Side-chain substitutions in a minibinder against a 5'(3')-deoxyribonucleotidase

The target is a 5'(3')-deoxyribonucleotidase from Bacteroidota, or possibly one domain of it.

Target sequence: MAKIAIDMDNVMADLTQHLLDVYAREYGEVIDPVRLNNIPEGSAFPEGVAMKILSAPGFFRGIPVMAGSQEVVKALAAQHEVFVVSAAMEFPLSLAEKHAWLEEHFPFISWKNIVFCGSKTIVEADYMIDDHDKNLSTFKGTPLLFTAPHNLPLQDYTRVNSWEEVAAYFELNAVESGASLQTVA

Starting minibinder sequence: SRTLPELMIEFQYYIDELMIAGREDLDHYMERTRRIYEKVLEYMKENGSDGIDELERYFDRALEMYERKQ

Predicted starting complex, target first:
């Protein structure tokens, strides 16, 4: 049994997809998702536009779940102590939306296990699953980099490209398939 | 071990992040830029690579920008 800190945006919640969808709807232009690869988060959008969209009421409430996140996080929470850790203070008006979003999509996570913060440097856990170097580089436990377009250049972390890979990392797939645990690390 | 292109991609990543960073993140990205710069420089010296002067000048420009933003 381990303590696992899990990020929201681009880990549990598909923020990038939602940002692209809102941009297309409100600005009438489709940004090819490959243009987001290898550049800083938000920099493919016209100056100030990503921030304007992120700051709009309802944006965080409407983010779709990341594929596979609900099932795998639920399985993790059955075997481990799972905490949601989000740097939500970057958008202080989003706090109620992020809480309601978790209640809808991850109702099995206790409010006591939700951490909304600015800096993650005081967070102590065995694992941290996050898409940002600035959160993982100071983490004292085992960092897992969840793939997002902006972090593709990073080479120094154990990388997980999907919730299926997270499940494999924690040996959940072997249990779910009904096969005996054999070669899983 | 990583190749020079892989190291250079990571170096460019940290430069790009430093260029857009707000004040609260400047020190983090400057430290990460310097760390990867030192890895690239070490690789180039060990392999006798050309272009060390250009690399050092590029890093110096990043340091100057960081100092102006503080």
């Amino acid at each position: 049994m381990a303590k696992i800190a899990i990020d929201m945006d681009n880990v549990m919640a598909d923020l990038t997809q939602h940002l692209l969808d809102v941009y297309a709807r409100e600005y009438g232009e489709v940004i090819d998702p490959v243009r987001l690869n290898n550049i800083p988060e938000g920099s493919a959008f016209p100056e100030g536009v990503a921030m304007k969209i992120l700051s709009a009421p309802g944006f965080f409430r409407g983010i779709p779940v990341m594929a596979g996140s609900q099932e795998v996080v639920k399985a993790l929470a059955a075997q481990h102590e799972v905490f949601v850790v989000s740097a939500a203070m970057e958008f202080p008006l989003s706090l109620a939306e992020k809480h309601a979003w978790l209640e809808e999509h991850f109702p099995f996570i206790s409010w006591k296990n939700i951490v909304f913060c600015g800096s993650k440097t005081i967070v102590e856990a065995d694992y941290m699953i996050d898409d940002h170097d600035k959160n993982l580089s100071t983490f004292k436990g085992t960092p897992l980099l969840f793939t997002a377009p902006h972090n593709l250049p990073l080479q120094d972390y154990t990388r997980v490209n999907s919730w299926e890979e997270v499940a494999a990392y924690f040996e959940l797939n072997a249990v779910e398939s009904g096969a005996s645990l054999q070669t899983v690390a | 071990s990583r190749t020079l292109p892989e190291l250079m991609i990571e170096f460019q990543y940290y430069i790009d992040e430093l260029m857009i960073a707000g004040r609260e993140d400047l020190d983090h990205y400057m430290e990460r830029t310097r760390r990867i710069y030192e890895k690239v420089l070490e690789y180039m010296k060990e392999n006798g690579s050309d272009g060390i002067d250009e690399l050092e000048r590029y890093f110096d420009r990043a340091l100057e920008m960081y100092e102006r933003k503080q």

Every structure here, and every gain, loss or lack of change in binding, is a computational estimate rather than a measurement.

1. Glu10→Ile is predicted to be unfavorable for binding. Glu10, on the binder's first helix, sits near the target's Asp156, and both are negatively charged. Isoleucine removes that apparent repulsion, yet the variant cannot be placed on the target with confidence, and the contacts do not explain why. The starting design remains the template, the best design so far, on which each new candidate is built.

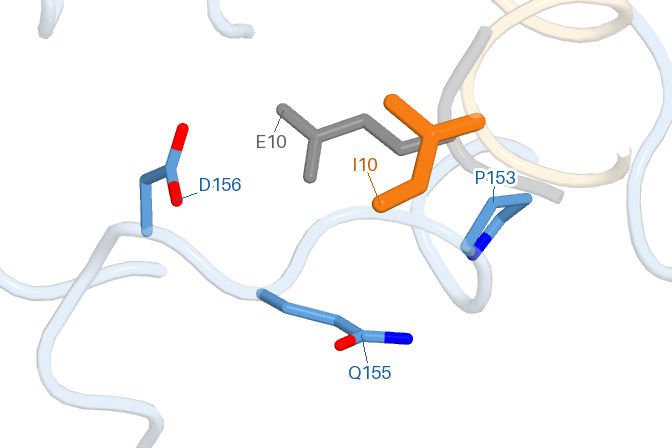
Glu10→Ile near Pro153, Gln155 and Asp156, with the old side chain in gray, the new one in orange and the target's residues in blue. Only one of the repeated predictions is pictured each time, with dashes for its possible hydrogen bonds; the text counts only contacts that most of the models share.

2. For the Glu10→Lys + Arg32→His variant, the modelled interface binds far worse. Lysine could in principle attract the target's Asp156. But Arg32, on the binder's second helix, forms a salt bridge with the target's Asp133 and a hydrogen bond to its Tyr157, and histidine is shorter and mostly uncharged. No reliable binding arrangement emerges, and the two effects cannot be separated.

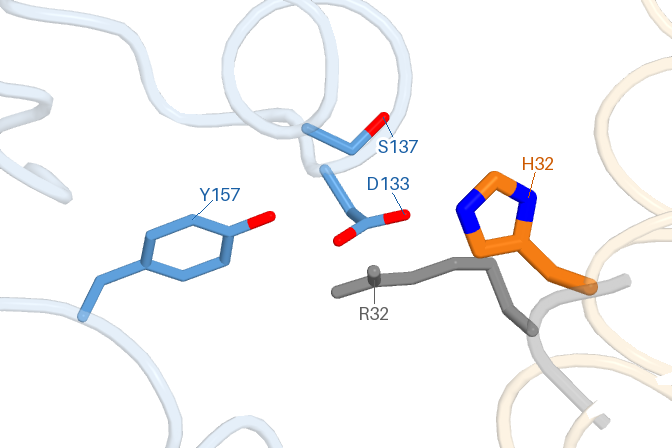
Arg32→His beside the target's Asp133, Ser137 and Tyr157.

3. In the Glu10→Tyr + Arg32→Thr variant, the predicted interaction is greatly weakened. Tyrosine puts a bulky, neutral ring at position 10, while threonine has neither the reach nor the charge to replace arginine's salt bridge to the target's Asp133. The binder's position becomes uncertain. Losing Arg32 is a plausible cause, though changing Glu10 alone is already costly.

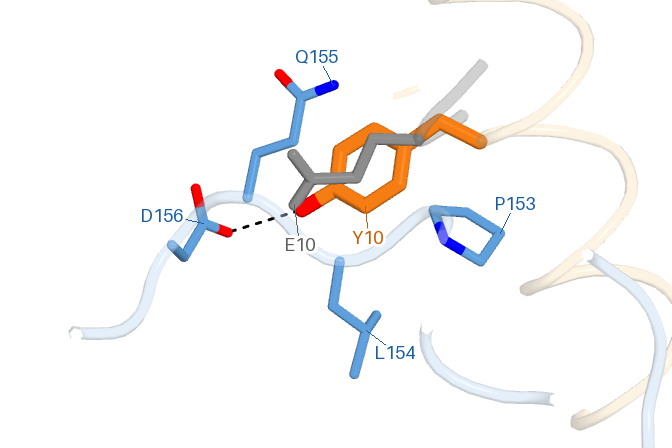
Glu10→Tyr alongside target residues Pro153, Leu154, Gln155 and Asp156.

4. After His28→Leu, the binder is expected to bind more loosely. His28, on the second helix, hydrogen-bonds to the target's Asp133 and rests against Asp133 and Lys134. Leucine offers neither a polar group nor a flat ring, and either loss could matter. The model gives no dependable placement that would tell them apart, so His28 stays in the template.

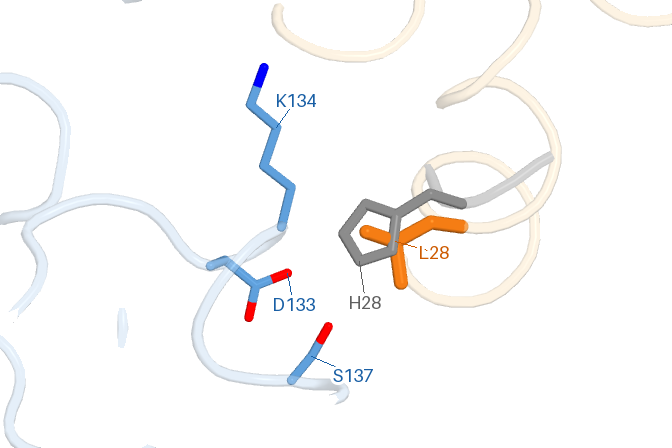
His28→Leu next to the target's Asp133, Lys134 and Ser137.

5. Glu17→Phe + Arg32→Glu has a strongly unfavorable predicted effect. Glu17, on the first helix, lies against the target's Pro40, and an aromatic ring can be a good partner for proline. The other substitution, however, puts a negative charge where arginine pairs with the target's negative Asp133. Repulsion there may contribute, but the complex is too uncertain to apportion the loss.

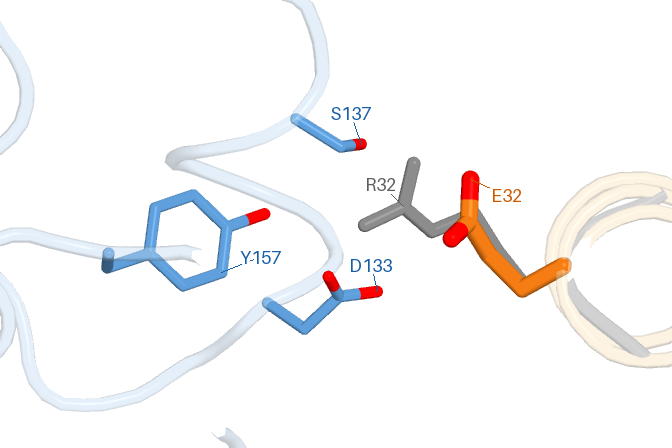
Arg32→Glu near the target's Asp133, Ser137 and Tyr157, with the variant laid onto the template's pose.

6. For Glu17→Arg, the computed interface binds much worse. In the template, Glu17 simply leans on the target's Pro40, with no salt bridge to lose. Arginine is longer and oppositely charged, and the binder no longer finds a well-defined position. That modest contact does not account for so large a drop.

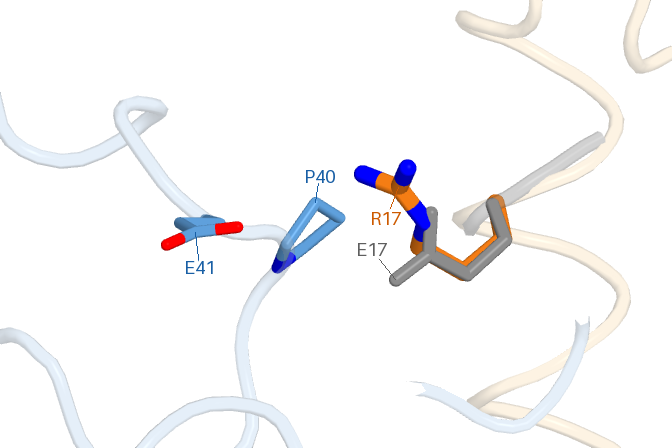
Glu17→Arg by the target's Pro40 and Glu41, superimposed on the template's pose.

7. With Ile20→Lys + Arg32→Phe, the modelled interaction is weakened. Ile20, on the first helix, gives the target's Pro40 a nonpolar surface to rest on, and lysine brings a charge to that spot. Phenylalanine cannot reproduce Arg32's polar links to the target's Asp133 and Tyr157. Either could explain the loss, and the new contacts cannot be reliably assigned.

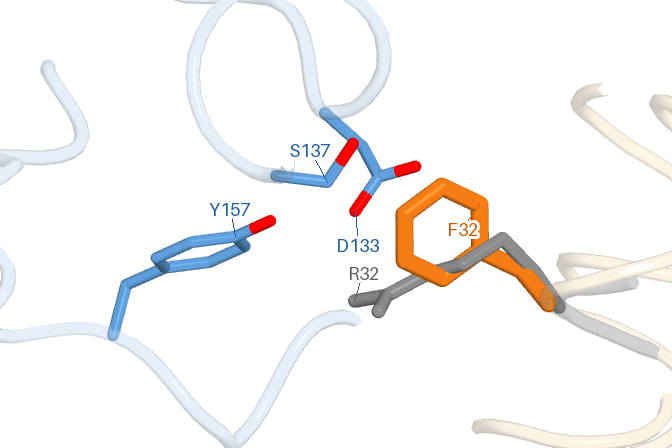
Arg32→Phe with the target's Asp133, Ser137 and Tyr157, overlaid on the template's pose.

8. After Glu17→Tyr + Asp25→Ala, the binder is predicted to bind far more loosely. Tyrosine adds bulk next to the target's Pro40. Alanine removes the carboxylate with which Asp25, on the second helix, forms a salt bridge to the target's Lys134. The prediction settles on no clear arrangement, and neither substitution can be blamed alone.

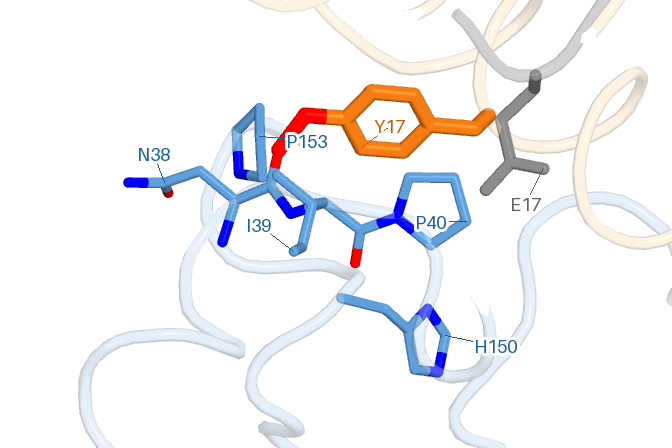
Glu17→Tyr among target residues Asn38, Ile39, Pro40, His150 and Pro153.

9. The computed effect of Ile9→Val + Glu17→Leu is highly unfavorable. Ile9, on the first helix, packs against the target's Pro153, and valine shortens it by a carbon. Leucine makes the side chain facing the target's Pro40 nonpolar. Both look mild, yet the binder's placement becomes unreliable. Position 17 is the likelier culprit, since every candidate that has changed it so far falls sharply.

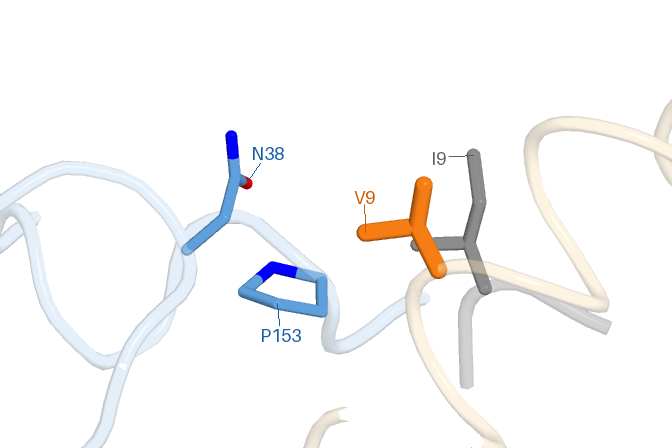
Ile9→Val near the target's Asn38 and Pro153.

10. For the Asp25→Gln variant, the interface is expected to bind worse. Glutamine is still polar, but it is longer and neutral, so it cannot keep Asp25's salt bridge to the target's Lys134. The modelled complex is uncertain, but this single substitution suggests that the charge pairing is useful. The template keeps Asp25.

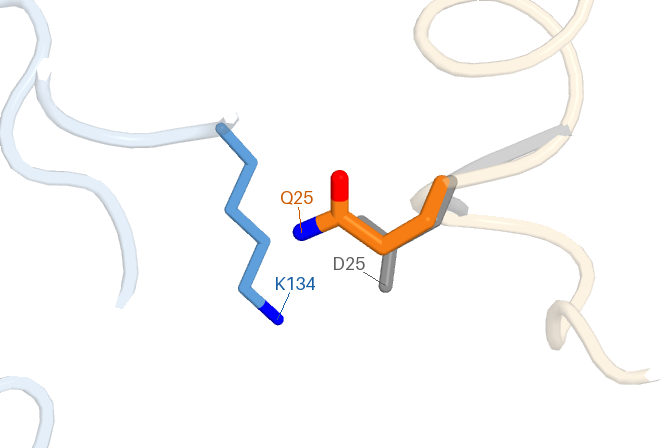
Asp25→Gln and the target's Lys134, with the variant placed on the template's pose.

11. In the Tyr13→Phe variant, the predicted interaction is weakened. Tyr13, on the first helix, lies against the target's Pro153 and Leu154. Phenylalanine keeps the ring and drops only the hydroxyl, yet yields no trustworthy placement. The hydroxyl seems to matter, although it has no identified hydrogen bond to the target that would explain this.

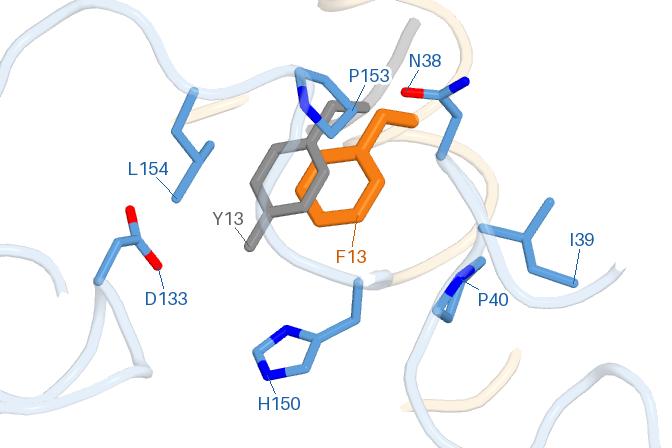
Tyr13→Phe amid the target's Asn38, Ile39, Pro40, Asp133, His150, Pro153 and Leu154.

12. After Tyr14→Met, the binder is expected to hold on much more loosely. Tyr14, on the first helix, both hydrogen-bonds to the target's Asp133 and packs against Asp133 and Leu154. Flexible methionine supplies neither the hydroxyl nor the rigid ring. The binding arrangement becomes unclear, which suggests that tyrosine's mix of polar and aromatic character suits this spot.

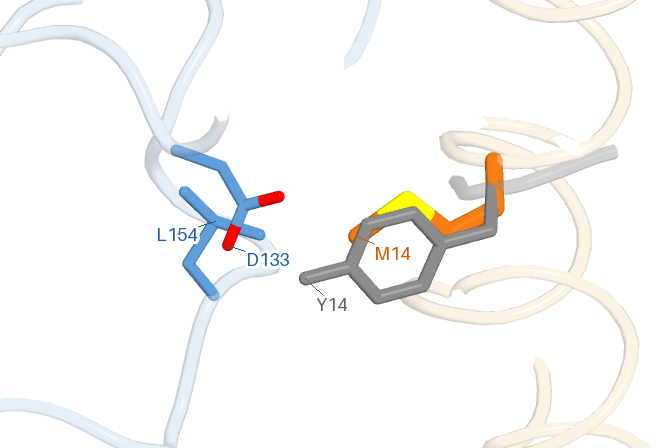
Tyr14→Met beside the target's Asp133 and Leu154.

13. Ile9→Ala is predicted to be favorable for binding. Where isoleucine presses against the target's Pro153, alanine only grazes it, and the binder's Glu17 also eases away from the target's Pro40. Reduced contact does not itself explain a gain. Alanine may help by favoring the helix or by letting the binder settle differently. This candidate becomes the template.

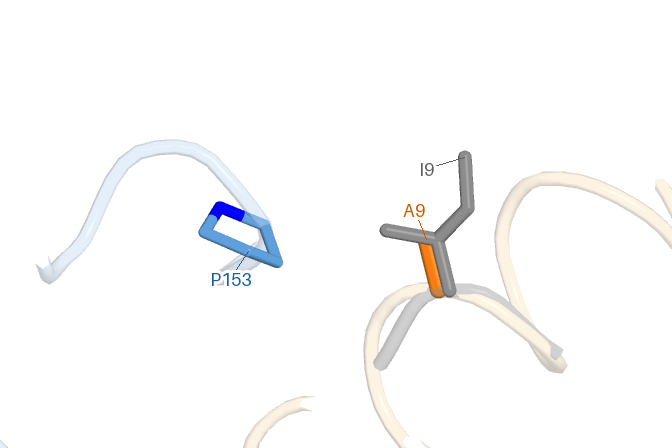
Ile9→Ala next to the target's Pro153.

14. For Tyr14→His + His28→Asn, the modelled interface binds far worse than the new template's. Both original binder residues hydrogen-bond to the target's Asp133, with Tyr14 also covering Asp133 and Leu154, and His28 resting on Lys134. The replacements can form hydrogen bonds too, but are smaller and may fall short of their partners. The variant has no convincing position on the target.

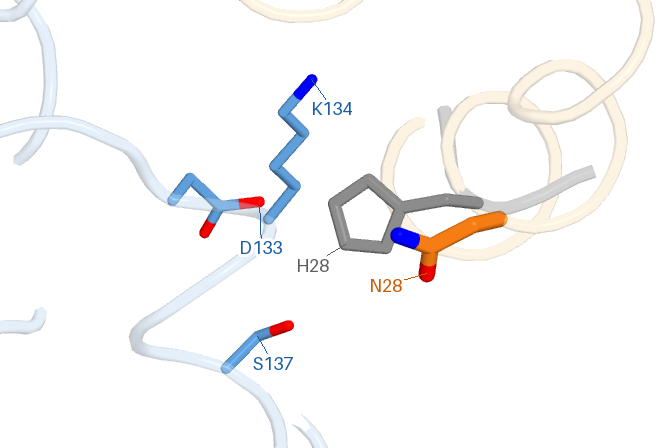
His28→Asn near the target's Asp133, Lys134 and Ser137, superimposed on the template's pose.

15. In the Glu17→Lys variant, the computed interaction is severely weakened. Glu17 now only brushes the target's Pro40 and His150, so it looks easy to replace. Lysine nevertheless leaves the complex poorly defined, as arginine does. Charge reversal could contribute, but candidates with neutral residues here also drop steeply, albeit with a second substitution. The contacts leave this sensitivity unexplained.

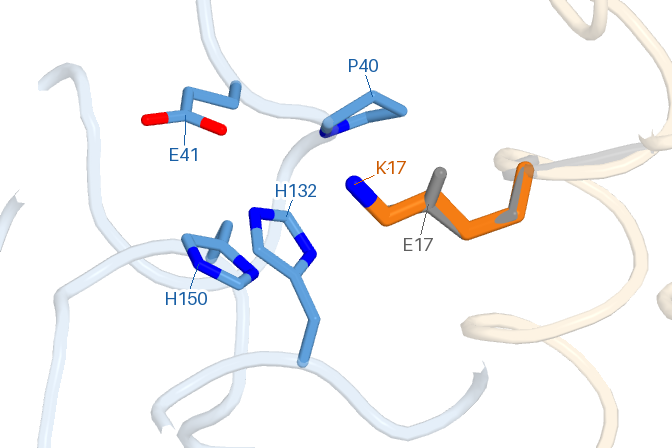
Glu17→Lys with the target's Pro40, Glu41, His132 and His150, overlaid on the template's pose.

16. After Tyr14→Asp + His28→Arg, the binder is predicted to bind much more loosely. Aspartate replaces the ring and hydrogen bond of Tyr14 with a negative charge near the target's Asp133. Arginine at position 28 might pair with Asp133, but would also approach the target's positive Lys134. No dependable arrangement is found, so repulsion at either spot is only a possible explanation.

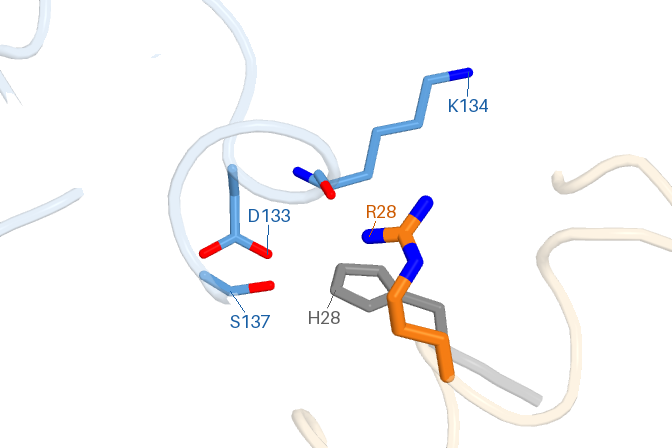
His28→Arg by the target's Asp133, Lys134 and Ser137, with the variant laid onto the template's pose.

17. Asp16→Met + His28→Phe has a strongly favorable predicted effect. On the first helix, Asp16 contacts the target's Pro40, while the longer, nonpolar methionine reaches Ile39 as well. Phe28 gives up histidine's hydrogen bond to the target's Asp133 and instead lies across Asp133, Lys134 and Ser137. The binder's Tyr13 gains contact with Ile39 and Pro40, and Glu17 returns to Pro40, although Arg2 loses its salt bridge to the target's Asp156. Broader packing plausibly outweighs the lost polar links, but neither substitution is tested alone. Both are carried forward.

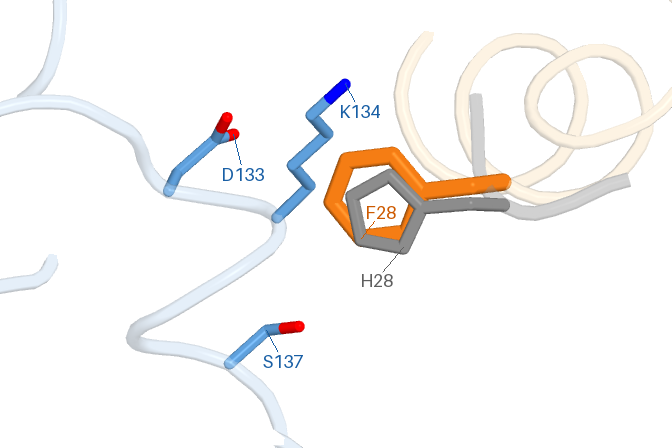
His28→Phe beside the target's Asp133, Lys134 and Ser137.

The best design overall carries Ile9→Ala + Asp16→Met + His28→Phe. It is predicted to bind far better than the starting design, with a confidently modelled interface.

Final sequence: SRTLPELMAEFQYYIMELMIAGREDLDFYMERTRRIYEKVLEYMKENGSDGIDELERYFDRALEMYERKQ

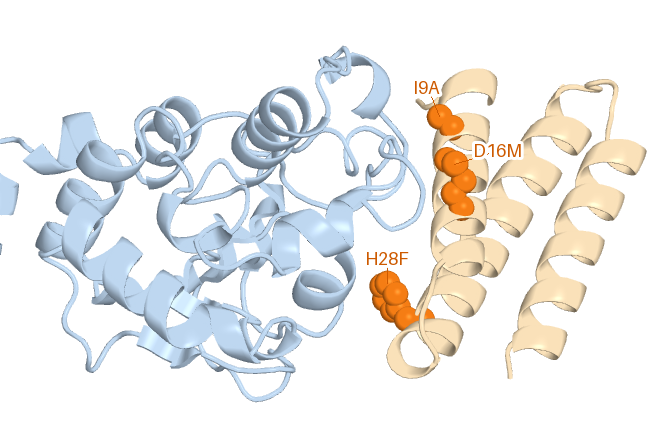
The whole final complex, with the target in pale blue, the binder in pale orange and the side chains that differ from the start as orange spheres.

Against this target, the predictions favor a first helix that covers the nonpolar loop residues. The binder's Tyr13 spans the target's Ile39, Pro40, His150, Pro153 and Leu154, while Met16 meets Ile39 and Pro40, and Ile20 adds to the cover on Pro40. Tyr14 joins packing on Leu154 with a hydrogen bond to Asp133. Tyrosine is preferred at both 13 and 14, and small alanine beats isoleucine at position 9.

On the second helix, they favor complementary charges: binder Asp25 for target Lys134, Arg32 for Asp133 with a hydrogen bond to Tyr157, and Arg35 and Lys39 for Asp156, though these last two are never varied. Position 28 appears to suit a flat ring over the target's Asp133, Lys134 and Ser137, with phenylalanine doing best in the company of Met16.

The predictions argue against neutralizing Asp25, replacing Arg32 (tested only in paired substitutions) or altering either interface tyrosine. They also favor leaving Glu10 and Glu17 alone. One sits near a like charge and the other makes only modest contact, yet every candidate that changes either is predicted to bind worse.